# Designing a nanobody against ribonuclease HI

The target is ribonuclease HI from Sphingomonadaceae, an enzyme that cleaves the RNA of RNA–DNA hybrids. The site spans helical surface, a neighbouring strand and nearby loops.

Target sequence: MSSVPLKLFFDGGCRPNPGRIEIGVVVRGVTHILDDCGHGTNSDAEWLAAIHALRVARELGAVSVDLRGDSALVVGQARGTARCRSAELRAHRDAFQTLAATFETVKIRHVGRSHNLAGIALARLHPR

Starting nanobody: QVQLQESGGGLVQAGGSLRLSCAASGSISRIIFMGWYRQAPGKLRELVAAIFSDGSITYADSVKGRFTISRDNAKNTVYLQMNSLKAEDTAVYYCNAQLQKGETLKAYWGQGTQVTVSS

Structure prediction before any mutation:
């Protein structure tokens, strides 16, 4: 059990863009929603969701994590393979990385939108 | 494998200064950042300062204006200049390096060095 990284899905967005940020994390079938995380863009929201996923994992006592998100840009920025061109994005990256360092390992992977459980959970905030 | 070798801790009077250093060696992949965390008895380990590969620096609010992190890129070494030390700075200070290899971010830690600030 402790040898398997804890899997977490994360997603963030705002409607309109830019606008009010909502974020979601799904782990072990449990949904963690923050429906007012300030104001920003979809990229800000996605980064805040990634950071929140690490906070949830810490509260659960995980030592290694496997993060899944559907923004190729944010996943690339977290891996250092895509640049953060603005001070705001660099601040998110720095907050993420310093928190990530408190884990033994952090894996971060891109998944397709239809496979991102956090995005599905966020969609339910806006029922028809 | 990565080893972090720390030096510079010790006992100092309040208002005094210390300089910590930490050198990374071994099979070093891409460094995302190097920095310092600290842990006082009965408290959680907390960030003190970090310097990222692009030169970005982060400080804990409690040390801003008193501590300065710097880096010698050629030696994979970081330094923490700690001025105006207070009793609440007493802790074990751990060097940390966050490295990237593929999809994985991996943290490495030094053994820790004790800093004790006496009145």
């Amino acid at each position: 059990m402790s040898s398997v990284p804890l899997k977490l899905f994360f997603d963030g967005g705002c409607r309109p863009n830019p606008g009010r940020i909502e974020i979601g994390v799904v782990v072990r079938g449990v949904t963690h929603i923050l429906d007012d995380c300030g104001h920003g863009t979809n990229s800000d929201a996605e980064w805040l969701a990634a950071i929140h996923a690490l906070r949830v994992a810490r509260e659960l006592g995980a030592v290694s994590v496997d993060l899944r998100g559907d923004s190729a840009l944010v996943v690339g920025q977290a891996r250092g393979t895509a640049r953060c061109r603005s001070a705001e994005l660099r601040a998110h990256r720095d907050a993420f990385q310093t928190l990530a360092a408190t884990f033994e390992t952090v894996k971060i992977r891109h998944v397709g939108r239809s496979h991102n459980l956090a995005g599905i959970a966020l969609a339910r905030l806006h029922p028809r | 494998q990565v080893q972090l070798q720390e030096s510079g801790g010790g006992l100092v009077q309040a208002g005094g200064s210390l300089r910590l250093s930490c050198a990374a060696s071994g099979s070093i992949s891409r460094i995302i950042f190097m920095g310092w965390y600290r842990q006082a008895p009965g408290k959680l380990r907390e960030l003190v300062a970090a310097i990222f590969s692009d030169g970005s620096i982060t400080y804990a609010d409690s040390v801003k204006g008193r501590f300065t992190i710097s880096r010698d890129n050629a030696k994979n070494t970081v330094y923490l200049q700690m001025n105006s030390l207070k009793a609440e700075d007493t802790a074990v200070y751990y060097c940390n390096a966050q490295l990237q290899k593929g999809e994985t971010l991996k943290a490495y830690w030094g053994q820790g060095t004790q800093v004790t600030v006496s009145s």

Every structure and outcome here is computed, and nothing has been measured in a lab. Each design is compared with the parent sequence, the best one so far. Replacements are always in the nanobody, and both chains are numbered sequentially, without an antibody numbering scheme.

## The strand and the helical face

In the computational model, does Glu103→Leu tighten or loosen the complex?

Result: Neither; the modelled complex is about as stable. In CDR3, Glu103 forms salt bridges with target Arg79 and Arg109. Leucine gives these up but still lies against both arginines, adds target Lys107 and keeps the backbone hydrogen bond to target Ile108. The charge appears dispensable.

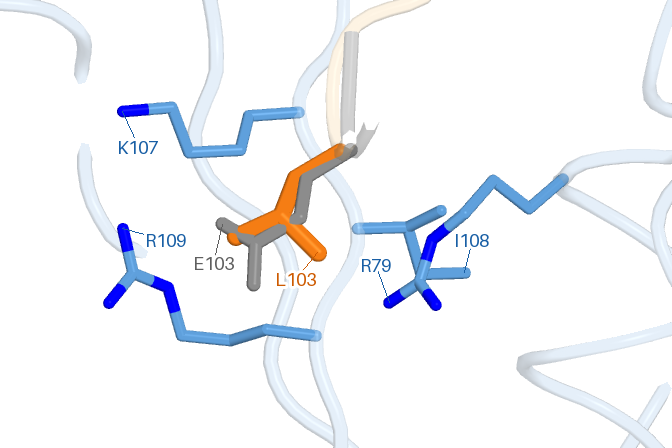
Glu103→Leu near target Arg79, Lys107, Ile108 and Arg109, with the old side chain gray, the new one orange and target residues blue. The close-ups each come from a single predicted structure, whose polar contacts are dashed; the discussion ignores those that don't recur across predictions.

Is there any binding benefit from Asp54→Thr/Thr104→Ile?

Result: None; the pair is a predicted liability. In CDR2, threonine loses the salt bridge from Asp54 to target Arg93. In CDR3, Ile104 keeps contact with target Thr105 and adds Lys107. The lost charge pair is a plausible cause, though neither replacement is tested alone.

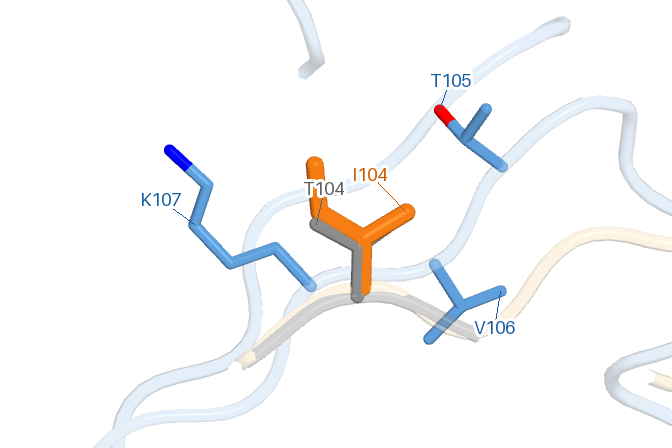
Thr104→Ile beside target Thr105, Val106 and Lys107.

Is Glu103→Phe a neutral change for binding?

Result: No, it is predicted to be detrimental. The ring rests against target Arg79 and Arg109 without salt bridges, and nanobody Phe33 loses contact with target Thr98. Leucine gives up the same bridges harmlessly, so their loss alone does not explain this.

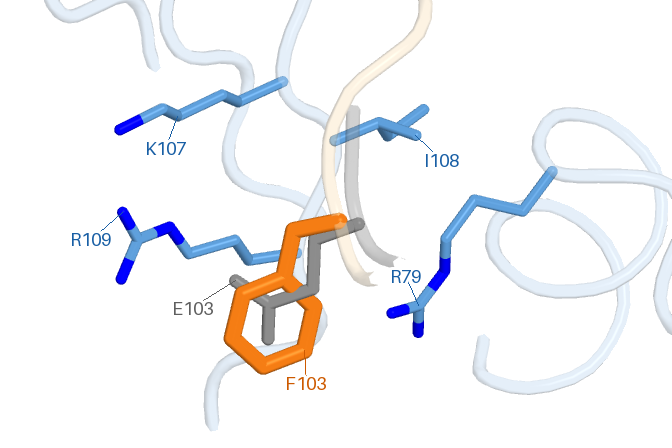
Glu103→Phe beside target Arg79, Lys107, Ile108 and Arg109.

Is binding gained or reduced with Phe33→Asn?

Result: Gained, in the prediction. In CDR1, Phe33 covers target Gln97, Thr98 and Ala101, whereas asparagine only grazes Gln97. Nanobody Trp109 now reaches target Ala101, while Ile32 and Tyr37 lose their contacts with the helix. A bulky ring may suit this partly polar surface poorly. This design becomes the parent sequence.

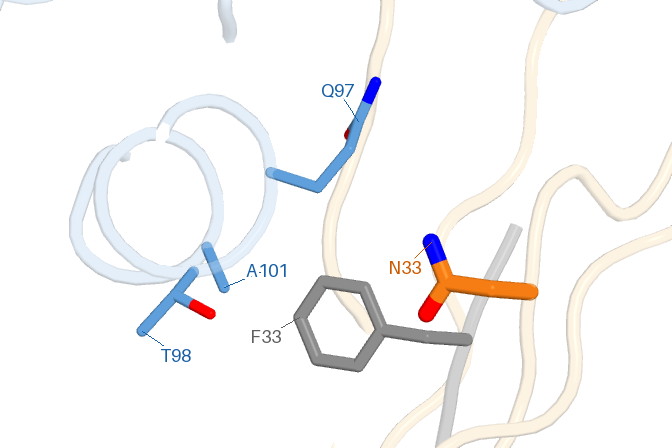
Phe33→Asn facing target Gln97, Thr98 and Ala101.

What is the effect of Ala107→Glu on binding?

Result: Strongly negative, as modelled. Ala107 in CDR3 sits against target Ala101, and with glutamate the complex has no reliable placement. This close, nonpolar contact probably cannot accommodate a long, charged side chain.

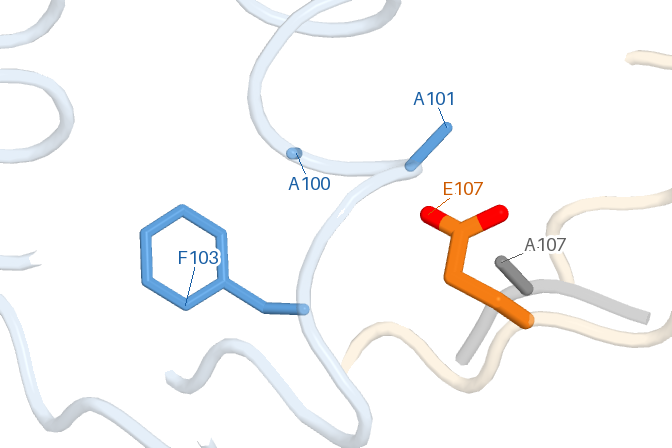
Ala107→Glu near target Ala100, Ala101 and Phe103.

## Around target Arg79

Does Gln100→Arg leave binding increased, decreased or unchanged?

Result: Essentially unchanged in the model. Both side chains at this CDR3 position lie against target Arg79, and arginine adds a hydrogen bond to its backbone. Nanobody Arg30 loses its bond to the backbone of target Gly80, perhaps cancelling the gain. The parent sequence keeps glutamine.

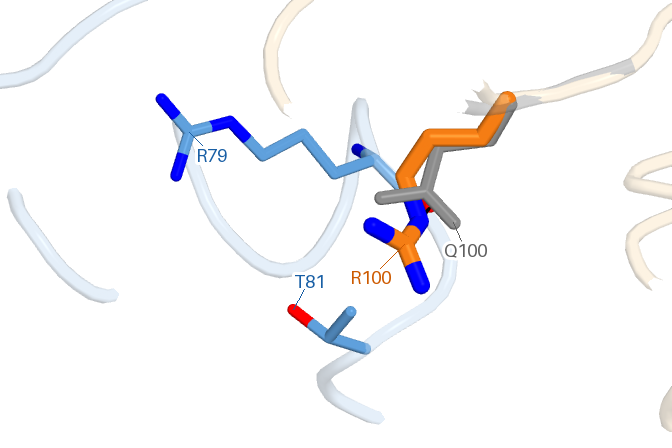
Gln100→Arg beside target Arg79 and Thr81.

Does Ile32→Val/Gln100→Arg tighten or loosen the modelled complex?

Result: It tightens the complex. In CDR1, Ile32 only skims target Ala78, Arg79 and Gln97, while the shorter valine settles against Arg79. Arg100 again bonds to that residue's backbone. Since arginine alone is neutral, valine appears to make the difference, alone or in concert with it. Both are carried forward.

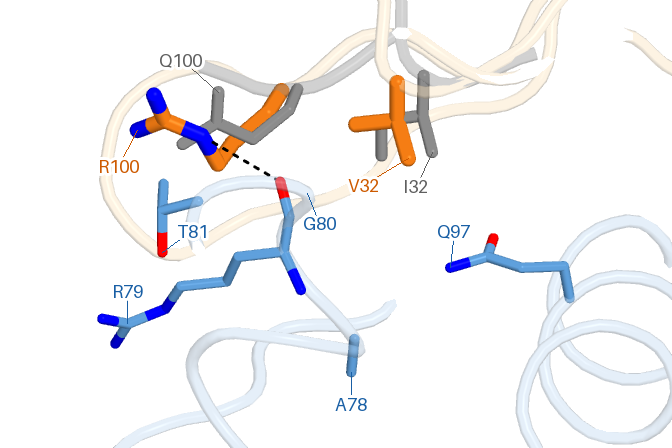
Ile32→Val/Gln100→Arg near target Ala78, Arg79, Gly80, Thr81 and Gln97.

Does Leu105→Phe bring any binding benefit?

Result: None; it is predicted to be a severe liability. This CDR3 residue keeps its backbone hydrogen bond to target Val106, and the ring adds contacts with target Ala78, Arg79 and Ile108. More contact need not mean a better fit: the rigid ring may crowd the space between helix and strand.

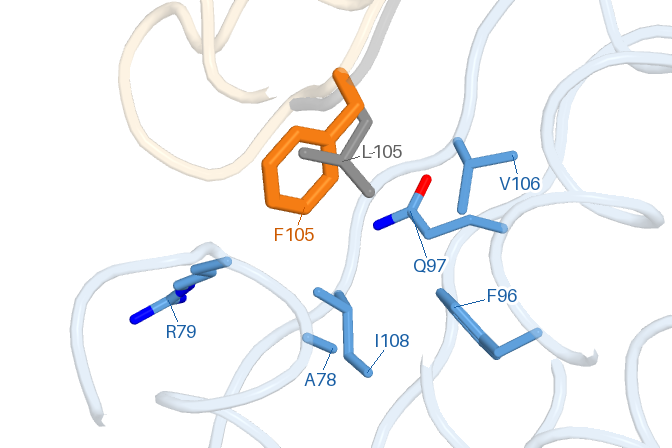
Leu105→Phe among target Ala78, Arg79, Phe96, Gln97, Val106 and Ile108.

## Along the helix from target Arg93 to Ala101

Is Phe52→Ala neutral as far as binding goes?

Result: No, the model finds it beneficial. In CDR2, Phe52 lies across target Arg93, Asp94 and Gln97, while alanine hardly reaches the helix. Nanobody Asn33 now hydrogen-bonds to target Gln97, and framework Tyr37 and Leu47 engage target Thr98, although Ser56 and Thr58 give up some CDR2 contacts. Removing the ring seems to let the helix seat differently. Ala52 joins the parent sequence.

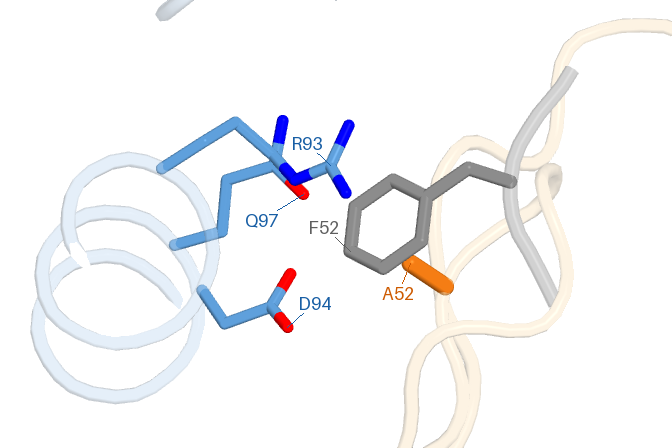
Phe52→Ala facing target Arg93, Asp94 and Gln97.

With Asn96→Leu, is binding gained or reduced?

Result: Predicted binding is reduced. At the base of CDR3, leucine presses against target Ala101, which asparagine only brushes. Nanobody Gln98 gains contacts with target Gln97, but Asn33 loses its hydrogen bond there, and nanobody Ala107 loses its backbone bond to target Glu104. The new packing may come at the expense of those bonds.

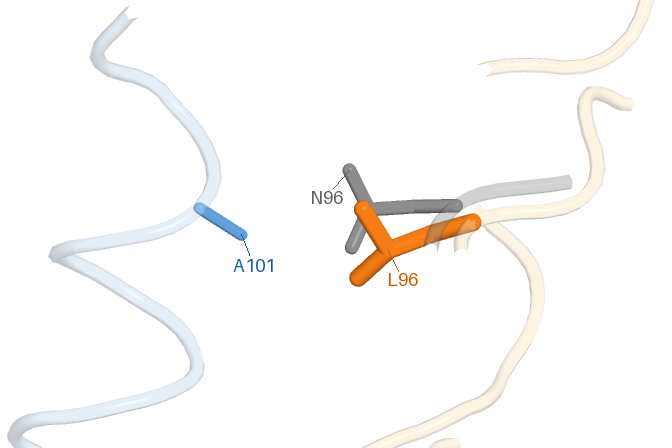
Asn96→Leu beside target Ala101.

How does Ala52→Pro/Leu105→Val affect binding?

Result: Negatively, and by a large predicted margin. Proline touches target Arg93, while valine keeps the backbone bond to target Val106 but loses leucine's contacts with Arg79 and Ile108. Nanobody Tyr37 also loses its bond to target Thr98, and the CDR2 hydrogen bonds rearrange. Valine may be too short or proline too constraining; the pair cannot tell us which.

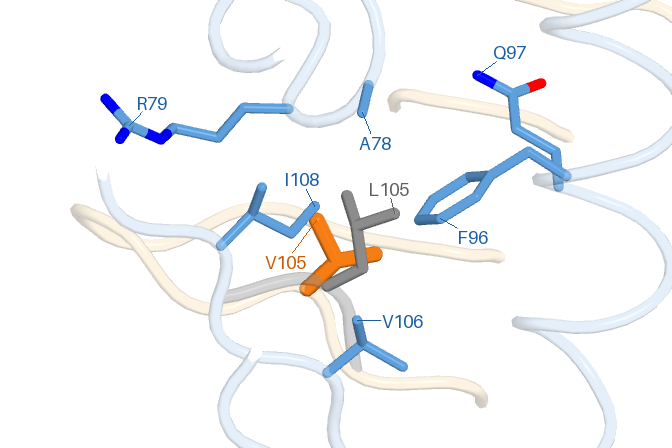
Leu105→Val among target Ala78, Arg79, Phe96, Gln97, Val106 and Ile108.

## Polar contacts on helix and strand

Would you class binding with Thr58→Lys/Glu103→Asp as increased, decreased or unchanged?

Result: About unchanged, by computation. In CDR2, lysine reaches target Asp94 and Ala95, where threonine makes only glancing contact with Asp94. Asp103 keeps the salt bridge to target Arg109 and the backbone bond to Ile108, but loses the bridge to Arg79. Neither replacement is kept.

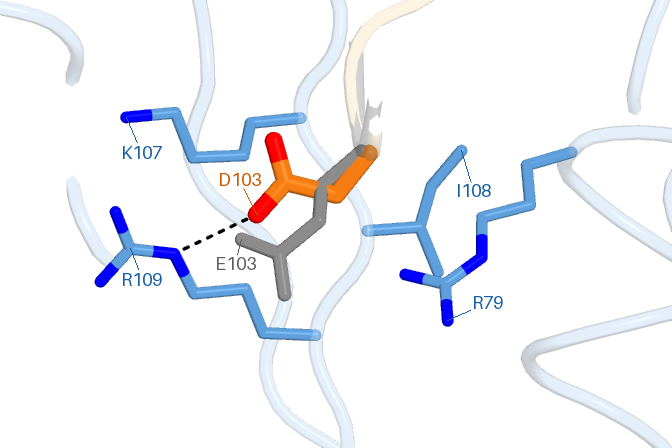
Glu103→Asp beside target Arg79, Lys107, Ile108 and Arg109.

Does the model show a tighter or looser complex with Asn33→Val?

Result: A much looser one. Valine touches target Gln97 but its side chain cannot form asparagine's hydrogen bond, and nanobody Leu105 loses contact with target Ile108. With both phenylalanine and valine faring worse than asparagine, this position appears to prefer a small polar residue.

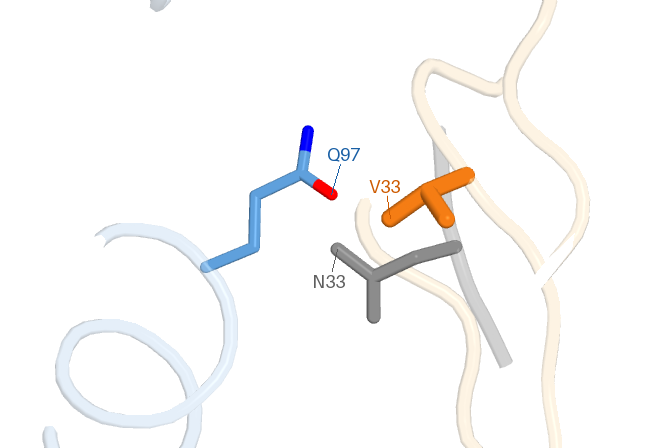
Asn33→Val facing target Gln97.

Is anything gained in binding from Asp54→Gly/Arg100→His?

Result: No, the predicted harm is large. In the parent sequence, Asp54 pairs with target Arg93, and Arg100 rests on target Arg79 and Thr81. The variant yields no trustworthy arrangement, so its contacts cannot be read. Both designs that remove Asp54 suffer, though each carries a second replacement.

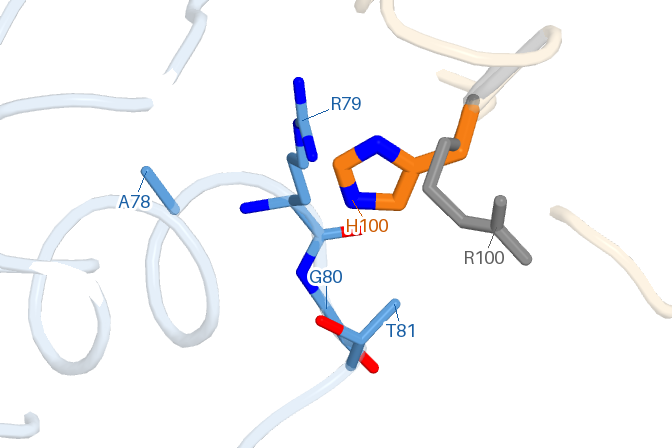
Arg100→His near target Ala78, Arg79, Gly80 and Thr81.

Is Glu103→Tyr a neutral change?

Result: Yes, roughly neutral in the prediction, and it is not kept. Tyrosine drops both salt bridges but lies against target Arg79 and Arg109 and preserves the backbone bond to Ile108. The contacts do not explain why it is tolerated when phenylalanine, tried in an earlier parent sequence, is not.

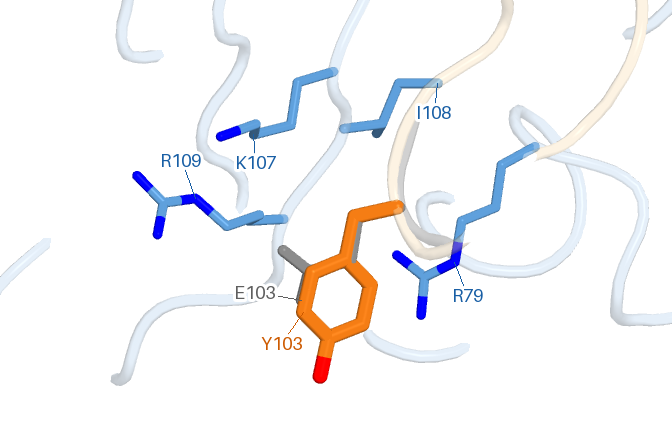
Glu103→Tyr beside target Arg79, Lys107, Ile108 and Arg109.

## CDR2 and CDR3

Is binding gained or reduced with Thr58→Pro?

Result: Neither; expected binding stays about level. Proline sits closer to target Asp94 than threonine does, and nanobody Gln98 gains a hydrogen bond to the backbone of target Gln97. Position 58 seems peripheral, and the parent sequence stands.

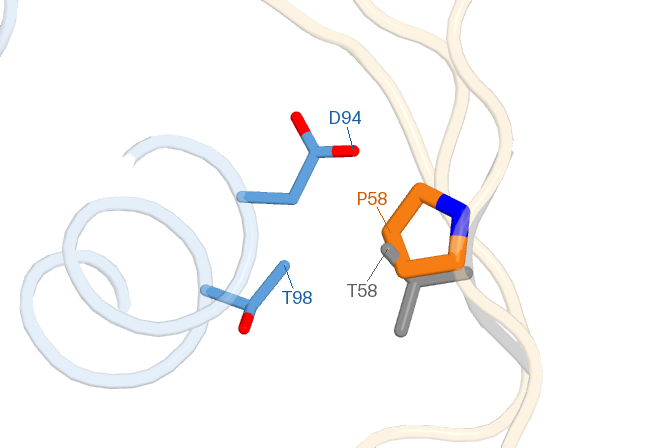
Thr58→Pro near target Asp94 and Thr98.

What effect does Ser56→Gly/Leu105→Gly have on binding?

Result: A sharply negative one in the model, which cannot place the nanobody with confidence. Glycine removes the CDR2 hydroxyl that bonds to target Asp94 and the leucine side chain that meets target Arg79 and Ile108. It may also make both loops more flexible. The two effects cannot be separated.

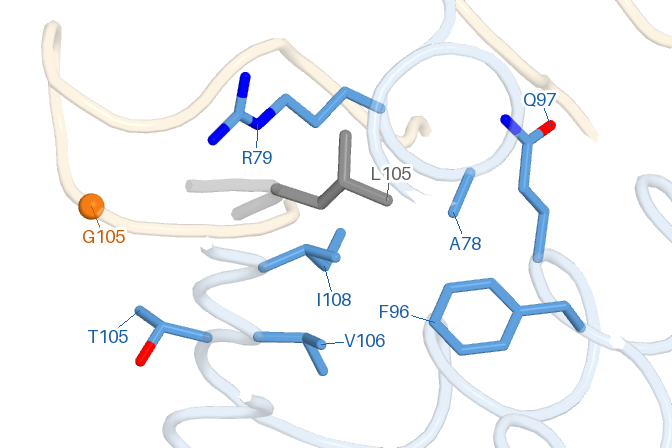
Leu105→Gly, laid onto the parent sequence's pose, among target Ala78, Arg79, Phe96, Gln97, Thr105, Val106 and Ile108.

## What the target asks of a binder

The best design carries Ile32→Val/Phe33→Asn/Phe52→Ala/Gln100→Arg. It is predicted to bind far better than the starting nanobody, with a confidently modelled interface.

Final nanobody: QVQLQESGGGLVQAGGSLRLSCAASGSISRIVNMGWYRQAPGKLRELVAAIASDGSITYADSVKGRFTISRDNAKNTVYLQMNSLKAEDTAVYYCNAQLRKGETLKAYWGQGTQVTVSS

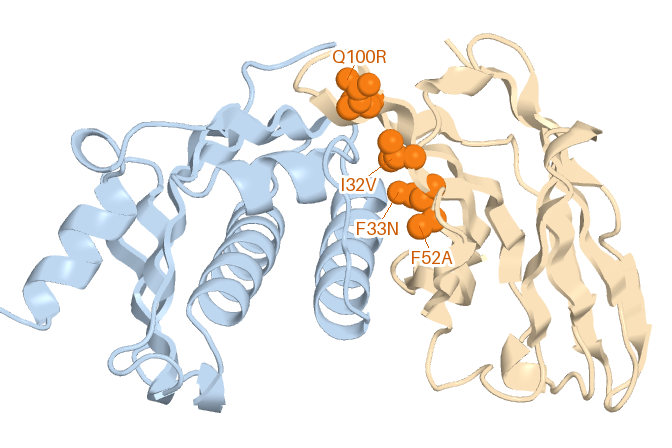
The whole final complex, with the target pale blue, the nanobody pale orange and side chains that differ from the start as orange spheres.

Along the target's strand and adjoining loop, the predictions favor a CDR3 that pairs backbone to backbone, with nanobody positions 103, 105 and 107 bonding to target Ile108, Val106 and Glu104. They favor leucine at 105 and a small alanine at 107. Position 103 tolerates leucine or tyrosine in place of glutamate, so its salt bridges appear optional. Beside target Arg79, they favor Val32 together with Arg100.

On the helix, the predictions favor small or polar nanobody side chains: Asn33 bonding to target Gln97, and Ala52 leaving room, with framework Tyr37 and Leu47 meeting target Thr98. Nanobody Asp54 and Ser56, which pair with target Arg93 and Asp94, look worth keeping, though the evidence comes only from double replacements. Position 58 is permissive.

The predictions argue against phenylalanine at nanobody positions 33, 52, 103 and 105, valine at 33, leucine at 96 and glutamate at 107. Shortening Leu105 also looks risky. On this surface, they favor a good fit with hydrogen bonds preserved over added hydrophobic bulk.